Nanobody design against a DUF2177 family protein

Target, a DUF2177 family protein from Burkholderiales (possibly a single domain of it): MLAAWGVALLITGVLDAWWLGSMARQFYRRALAPWMAEPVRWQPAALFYLGYPLALVLLALTPWPEDGTTAAWRSALAGLMAYGTYDLTNLATVRGWPRRLAPVDMAWGTVASAAAGWGAWMVMT

Starting binder, a 115-residue nanobody (VHH): QVQLQESGGGLVQAGGSLRLSCAASGSVSDYYRITWYRQAPGKQREWVATMDVFDEPNYASSVEGRFTLSRDNAKNTVYLQMNSLKPEDTAVYYCNLFQAGREYWGQGTQVTVSS

Computed backbone of the complex, before any changes:
Amino acid sequence: MLAAWGVALLITGVLDAWWLGSMARQFYRRALAPWMAEPVRWQPAALFYLGYPLALVLLALTPWPEDGTTAAWRSALAGLMAYGTYDLTNLATVRGWPRRLAPVDMAWGTVASAAAGWGAWMVMT
Amino acid sequence: QVQLQESGGGLVQAGGSLRLSCAASGSVSDYYRITWYRQAPGKQREWVATMDVFDEPNYASSVEGRFTLSRDNAKNTVYLQMNSLKPEDTAVYYCNLFQAGREYWGQGTQVTVSS
């Protein structure tokens, strides 16, 4: 369990660095600019970055998948649910919430989660 | 500090058109949300329309199809094109700007639609 969590943490870290090193950083800065905390509260951010890969392993890789397709699919669904909760509930309830944010962020969260879960499965199998 | 100046209000006959402007000056950030509200005498302030940070508008059902938002980023000005005006649209129209966690309000502009 700890090893799978460590691998998922590494994969999500690399993917997030790549994603936020691309045009996506400007997109999120624009989308969230009116609400962005200054300074950014690092304690909740750290809790999320440590906790999300753990939850992914516990929810998507428990019980341990029979093959990589199952690992990827369960992880994709977990990612879709997690990112969809944030993106769709804010879009539904917060006036002026950007309509473009949900599809971009949910697609990223789904793909990144699938890769992290599959990669953790691959390394630990 | 941000200052907002609404303009373009006035008296118009039912079925006519007006274009309201909201000009922002001062410490305006690159990305802000603009919202129009209106308040008729004796009534609560009512949401009319919002322009998000990607210049995508949303409208109240009472005005959808008749009102159009647009933005001129070079002038930091947002426009509300009001077509097919009805006497029920008579109100003071307020511009609201949200940036960096703070709201800013204009003074309001009177729109009166006669029958």

The site joins two stretches of the target. One runs from F27 to A37 and offers R30 beside a mostly nonpolar patch of A31, A33, P34 and W35. The other, from R95 to R100, is largely loop and rich in arginine. The binder starts with CDR1 and CDR2 reaching both stretches, CDR3 at the target's P34 and W35, and framework residue W47 against the target's R95. Residues are numbered sequentially along each chain, not by an antibody scheme.

Every structure and outcome here is a computed prediction, and nothing has been measured at the bench. Each variant is built on the best design so far and compared with it, and all mutations are in the binder.

Variant 1. V53P/E56D changes CDR2, where V53 lies against the target's R30, A31 and P34 and hydrogen-bonds to R30 through its backbone, while E56 forms a salt bridge with the target's R100. The variant ranks better, and both mutations are carried forward. P53 keeps the R30 and P34 contacts but loses A31, and D56 keeps the salt bridge. Proline may stiffen the loop and the shorter acid may have less freedom to lose, but their effects cannot be separated.

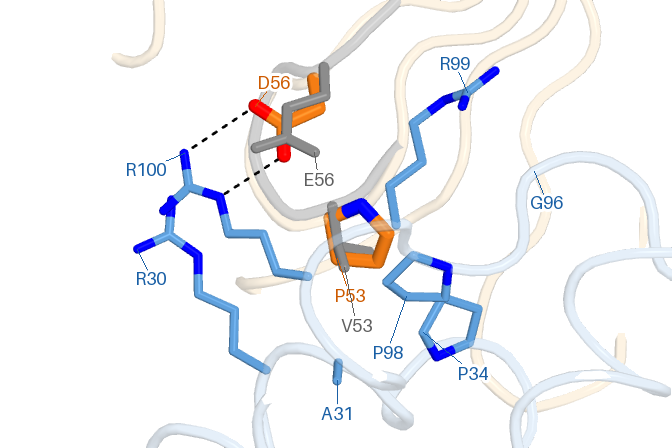
V53P/E56D near the target's R30, P34 and R100, with old side chains in gray, new ones in orange and target residues in blue. These views use one predicted model apiece and draw its polar contacts as dashes; some don't hold up in repeat predictions, and the text doesn't count them.

Variant 2. D30S/R33W alters CDR1. The binder's D30 has no steady contact, while its R33 hydrogen-bonds to the backbone of the target's R95 and rests against G96. Predicted affinity falls sharply, and no reliable binding pose emerges. Tryptophan probably cannot reproduce arginine's long, flexible reach to that backbone, though D30S may contribute.

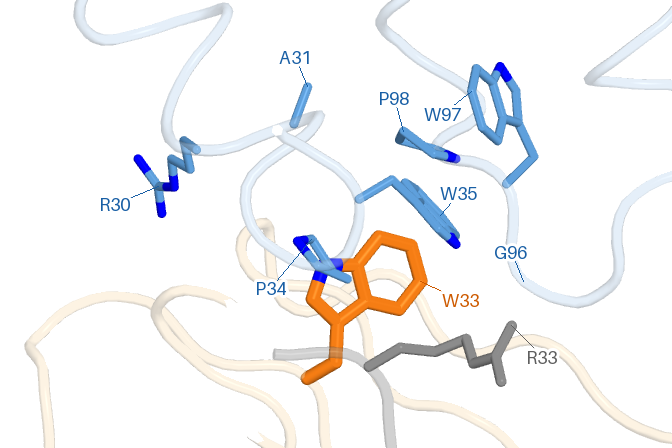
R33W near the target's P34, W35 and G96.

Variant 3. D56Q/G101Y replaces the acid paired with the target's R100 and the CDR3 glycine that makes a backbone-to-backbone hydrogen bond with the target's P34. The pair ranks far worse, leaving the binder's placement uncertain. Neutral glutamine cannot form a salt bridge, and tyrosine may crowd a close backbone approach. Either could explain the loss.

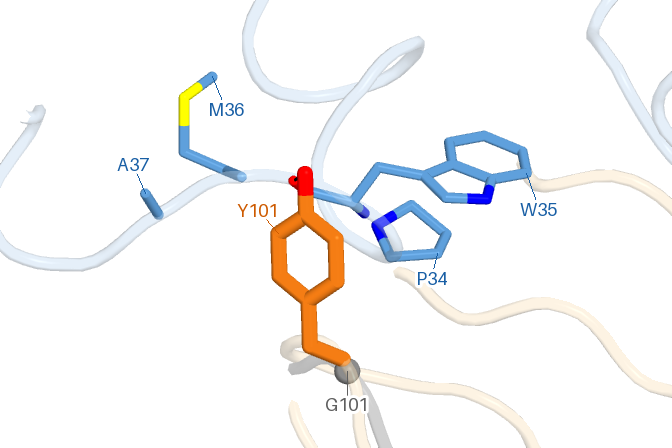
G101Y beside the target's P34, W35, M36 and A37.

Variant 4. Y31D/F98V removes aromatic rings from CDR1, where Y31 touches the target's R30 and A33, and from CDR3, where F98 touches its P34 and W35. The result is a large predicted loss, with no dependable model of the complex. Both replacements are smaller and would plausibly leave these surfaces less covered.

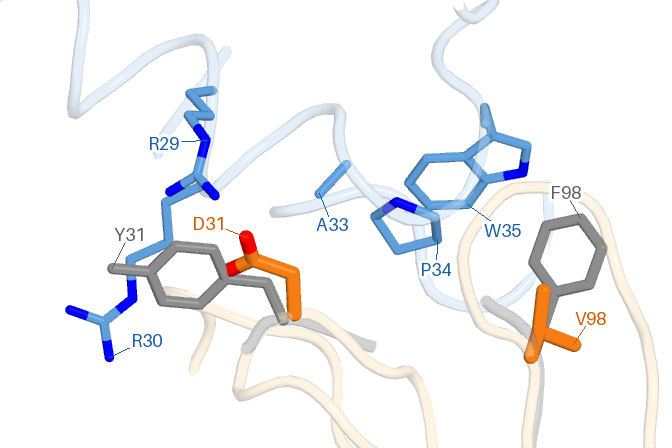
Y31D/F98V laid onto the earlier design's pose, with the target's R30, A33, P34 and W35.

Variant 5. N58Q lengthens a CDR2 side chain that hydrogen-bonds to the target's R99. This alone is predicted to be very harmful, and the binder no longer has a well-defined position. The amide group is unchanged, so the extra methylene probably puts it somewhere it fits poorly.

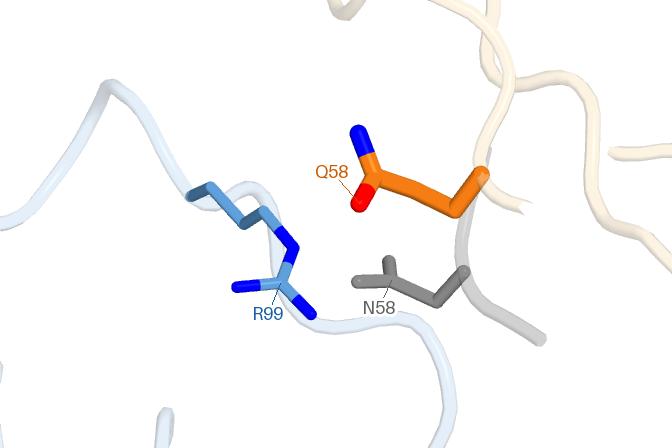
N58Q next to the target's R99.

Variant 6. Y31R puts a positive charge in place of the tyrosine lying against the target's R30 and A33. The variant ranks far worse and yields no trustworthy pose. Losing the ring's flat packing surface is a likely cause, and repulsion from the target's R30 could add to it.

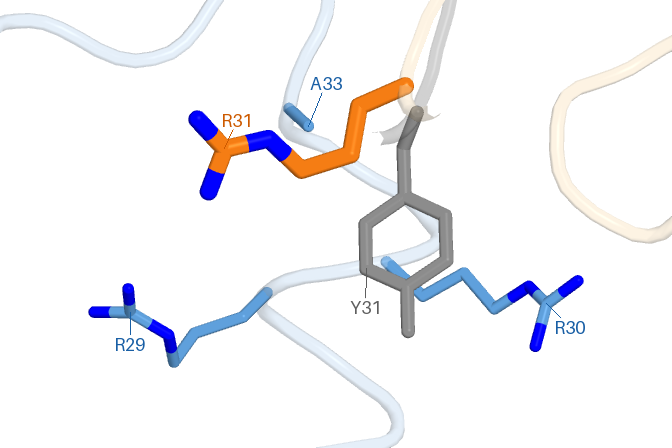
Y31R near the target's R29, R30 and A33.

Variant 7. Y32L/T35I changes residues at the edge of the interface: the binder's Y32 only grazes the target's P34, and its T35 only grazes R95. Predicted affinity drops steeply, and the docking becomes uncertain. Such faint contacts do not explain the loss. One or both residues may help shape the binder itself.

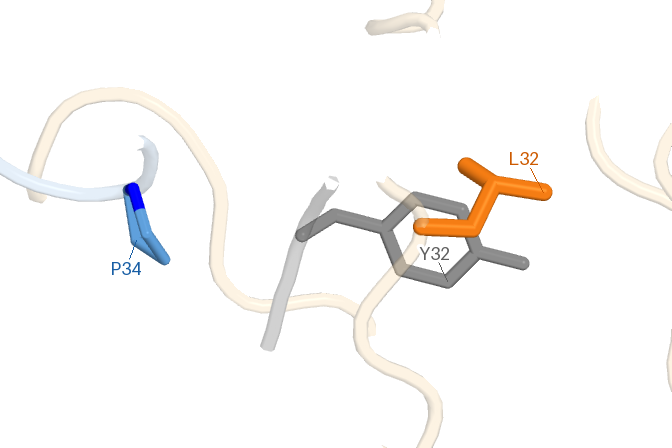
Y32L beside the target's P34.

Variant 8. D52Y/F54D swaps the places of an acid and an aromatic ring in CDR2. D52 touches the target's P98, and F54 bridges both stretches of the site through F27, R30, A31, P98 and R100. A large predicted loss follows, without a credible pose. Aspartate is a poor substitute for a ring lying among nonpolar groups and arginine stems, and tyrosine may be too bulky at 52.

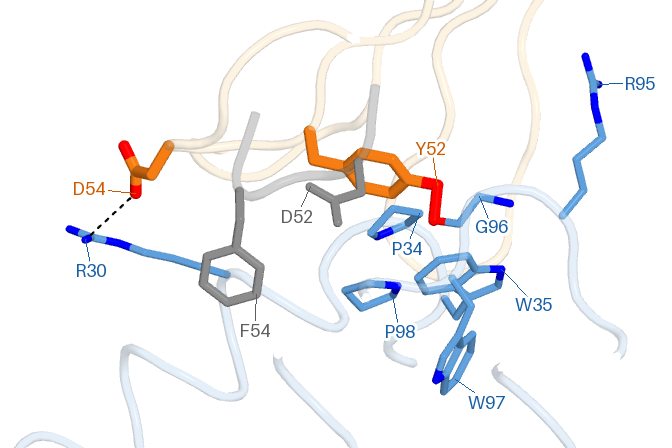
D52Y/F54D with the target's R30, P34 and R95 through P98.

Variant 9. F54L/F98L puts leucine in place of both the bridging CDR2 phenylalanine and the CDR3 phenylalanine against the target's P34 and W35. The variant ranks far worse, and its contacts cannot be reliably modelled. Both positions stay hydrophobic, which suggests that size or a flat ring matters at one of them at least.

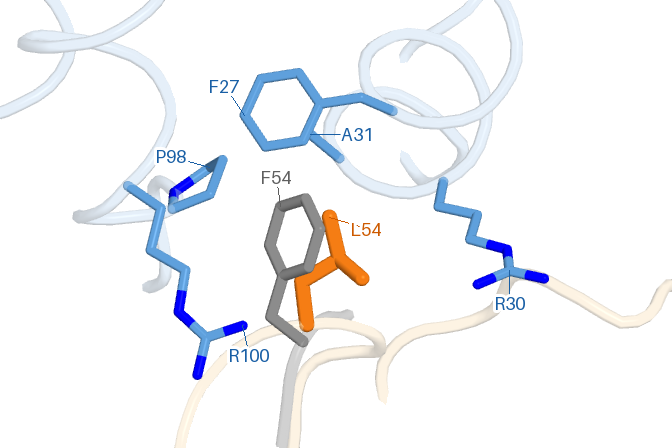
F54L among the target's F27, R30, A31, P98 and R100.

Variant 10. P53Y/A100V enlarges the binder's P53, which meets the target's R30 and P34, and its A100, whose backbone hydrogen-bonds to that of P34. Together they are predicted to be very harmful, and no clear binding arrangement remains. Tyrosine may overfill a space that suits valine or proline, or branched valine may distort the CDR3 turn.

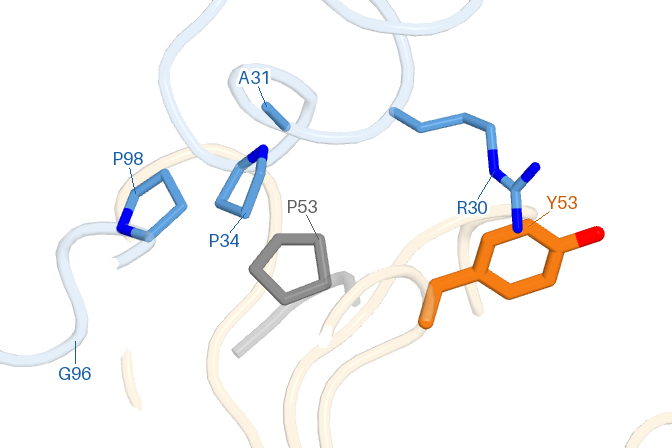
P53Y near the target's R30, A31 and P34.

Variant 11. N58D turns the amide that hydrogen-bonds to the target's R99 into an acid of nearly the same size. Predicted affinity rises, and the mutation joins the best design so far. D58 makes only faint contact with R99, so direct bonding does not explain the gain. A negative charge may suit this arginine-rich loop at longer range, while avoiding the extra length of glutamine.

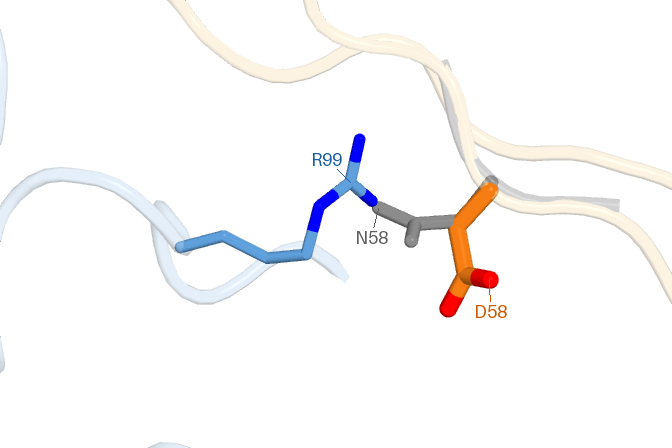
N58D next to the target's R99.

Variant 12. A100R gives a long, charged side chain to the CDR3 alanine whose backbone bonds to the target's P34. The ranking is about unchanged, and alanine is retained. The new arginine keeps the same hydrogen bond, which suggests that this position works through its backbone and has room for a flexible side chain.

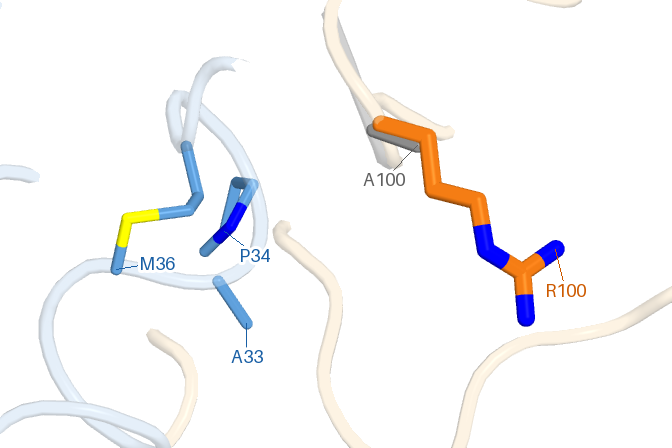
The binder's A100R near the target's A33, P34 and M36.

Variant 13. Y31D/D56Y replaces the tyrosine against the target's R30 and the acid paired with its R100. The variant ranks far worse, with no convincing pose. It gives up both a packing ring and a salt bridge, and an acid placed near R30 apparently does not make up for the combined loss.

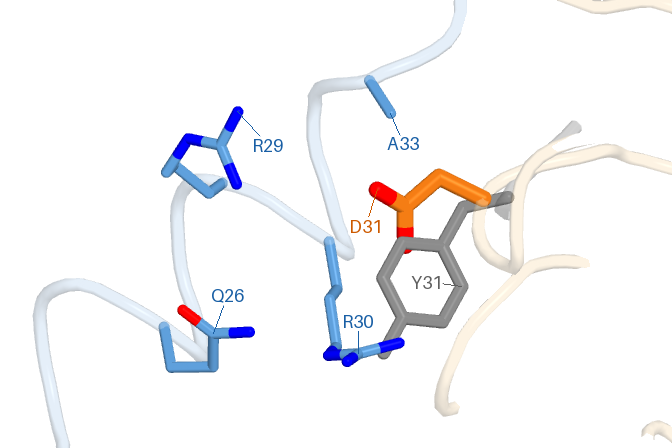
Y31D near the target's Q26, R29, R30 and A33.

Variant 14. D52M/G101V puts hydrophobic side chains where D52 touches the target's P98 and where G101 bonds to the backbone of its P34. Predicted affinity falls a long way, and the complex is poorly defined. Methionine removes a charge near the target's basic loop, and valine may not tolerate the backbone shape glycine adopts. The variant does not tell these explanations apart.

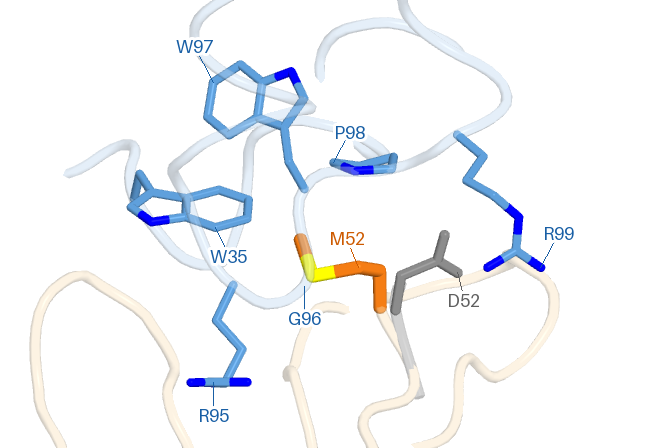
D52M laid onto the earlier design's pose, with the target's W35 and R95 through R99.

Variant 15. Y31E/D52W exchanges the ring against the target's R30 for an acid, and the acid against its P98 for a large ring. This brings a large predicted loss and no stable placement. Every replacement of Y31 so far has been charged and nonaromatic, so lost packing could be a shared cause, although the change at 52 might be enough by itself.

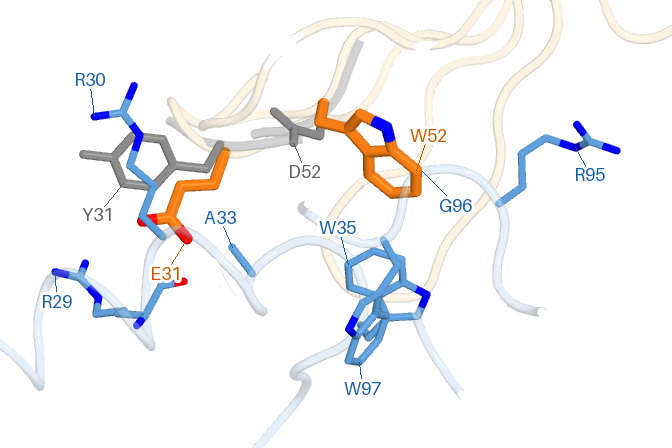
Y31E/D52W laid onto the earlier design's pose, with the target's R30, A33, R95 and G96.

Variant 16. D52N neutralizes the aspartate beside the target's P98 while keeping its size. It ranks far worse, and the pose cannot be assigned with confidence. The P98 contact does not account for this. The carboxylate may complement the nearby target arginines or hold CDR2 in shape, and its removal is common to all the replacements tried here.

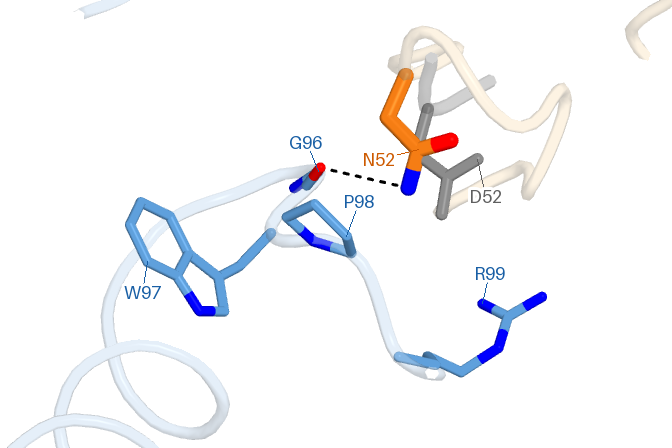
D52N near the target's G96, W97, P98 and R99.

Variant 17. R33Y replaces the arginine that now touches the target's P34 and G96 and hydrogen-bonds to the backbone of R95. The mutation is predicted to be very harmful, with no reliable interface to inspect. Taken with the earlier tryptophan variant, it suggests that a rigid ring cannot match arginine's reach and hydrogen bonding.

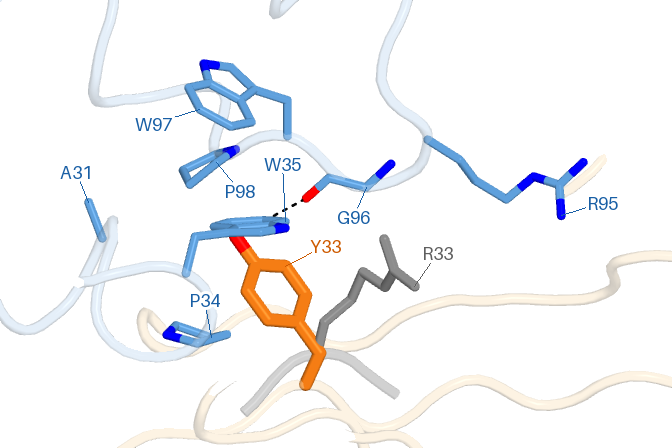
R33Y near the target's P34, W35, R95 and G96.

Variant 18. F98L/R102T changes CDR3, where F98 lies against the target's P34 and W35 and R102 has no steady contact. The pair gives a predicted gain and is kept. L98 preserves both contacts, T102 stays clear of the target, and the binder's A100 gains a backbone-to-backbone hydrogen bond with the target's A33. The loop may settle closer, or shedding a positive charge may help against a basic site, but neither mutation can be credited alone. Since leucine is tolerated here, F54L becomes the likelier cause of the loss in variant 9.

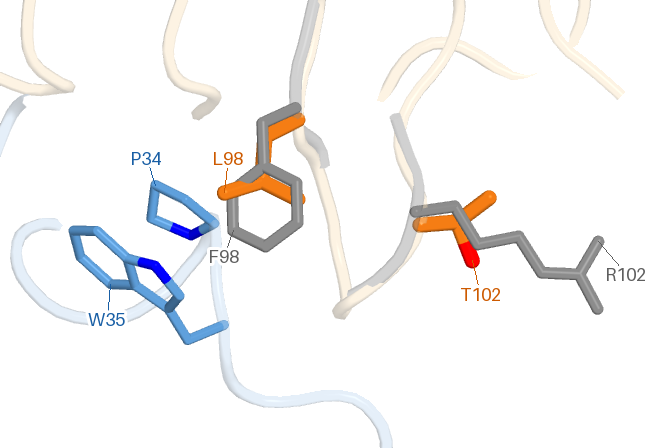
F98L/R102T with the target's P34 and W35.

The best design overall carries V53P/E56D/N58D/F98L/R102T. It ranks far better than the start, and its interface is predicted with confidence.

Final binder: QVQLQESGGGLVQAGGSLRLSCAASGSVSDYYRITWYRQAPGKQREWVATMDPFDDPDYASSVEGRFTLSRDNAKNTVYLQMNSLKPEDTAVYYCNLLQAGTEYWGQGTQVTVSS

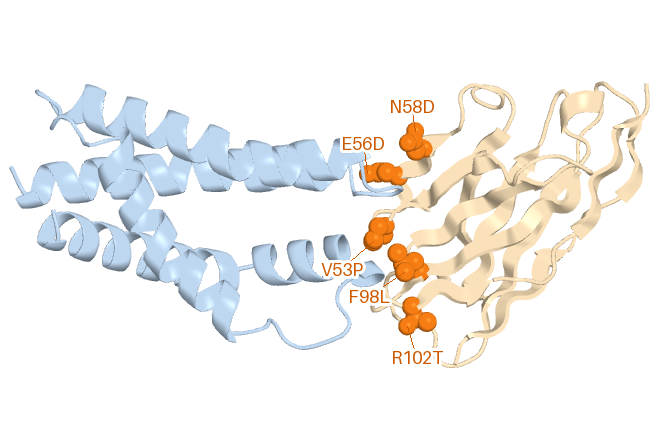
The final complex, with the target in pale blue, the binder in pale orange and side chains that differ from the start as orange spheres.

The predictions favor a binder that spans both stretches of the site. The binder's F54 forms the bridge, apparently needing its aromatic ring, and compact P53 lies beside it against the target's R30 and P34. Y31 covers the target's R30, while R33 and W47 engage its R95. In CDR3, a leucine or phenylalanine at 98 suits the target's P34 and W35, and the backbones of A100 and G101 supply hydrogen bonds. Position 100 accepts arginine with no predicted benefit, and glycine remains the safest choice at 101.

Toward the target's arginine-rich loop, the predictions favor short acids in CDR2: D52 beside P98, D56 paired with R100 and D58 near R99, where the backbone of the binder's P57 also hydrogen-bonds. The clearest mutations to avoid are Y31R, R33Y, D52N and N58Q, each a large predicted loss alone. Acids at 31 or 54, tyrosine at 53, neutral residues at 56, side chains at 101 and Y32L/T35I also appear unfavorable, although that evidence comes only from paired mutations.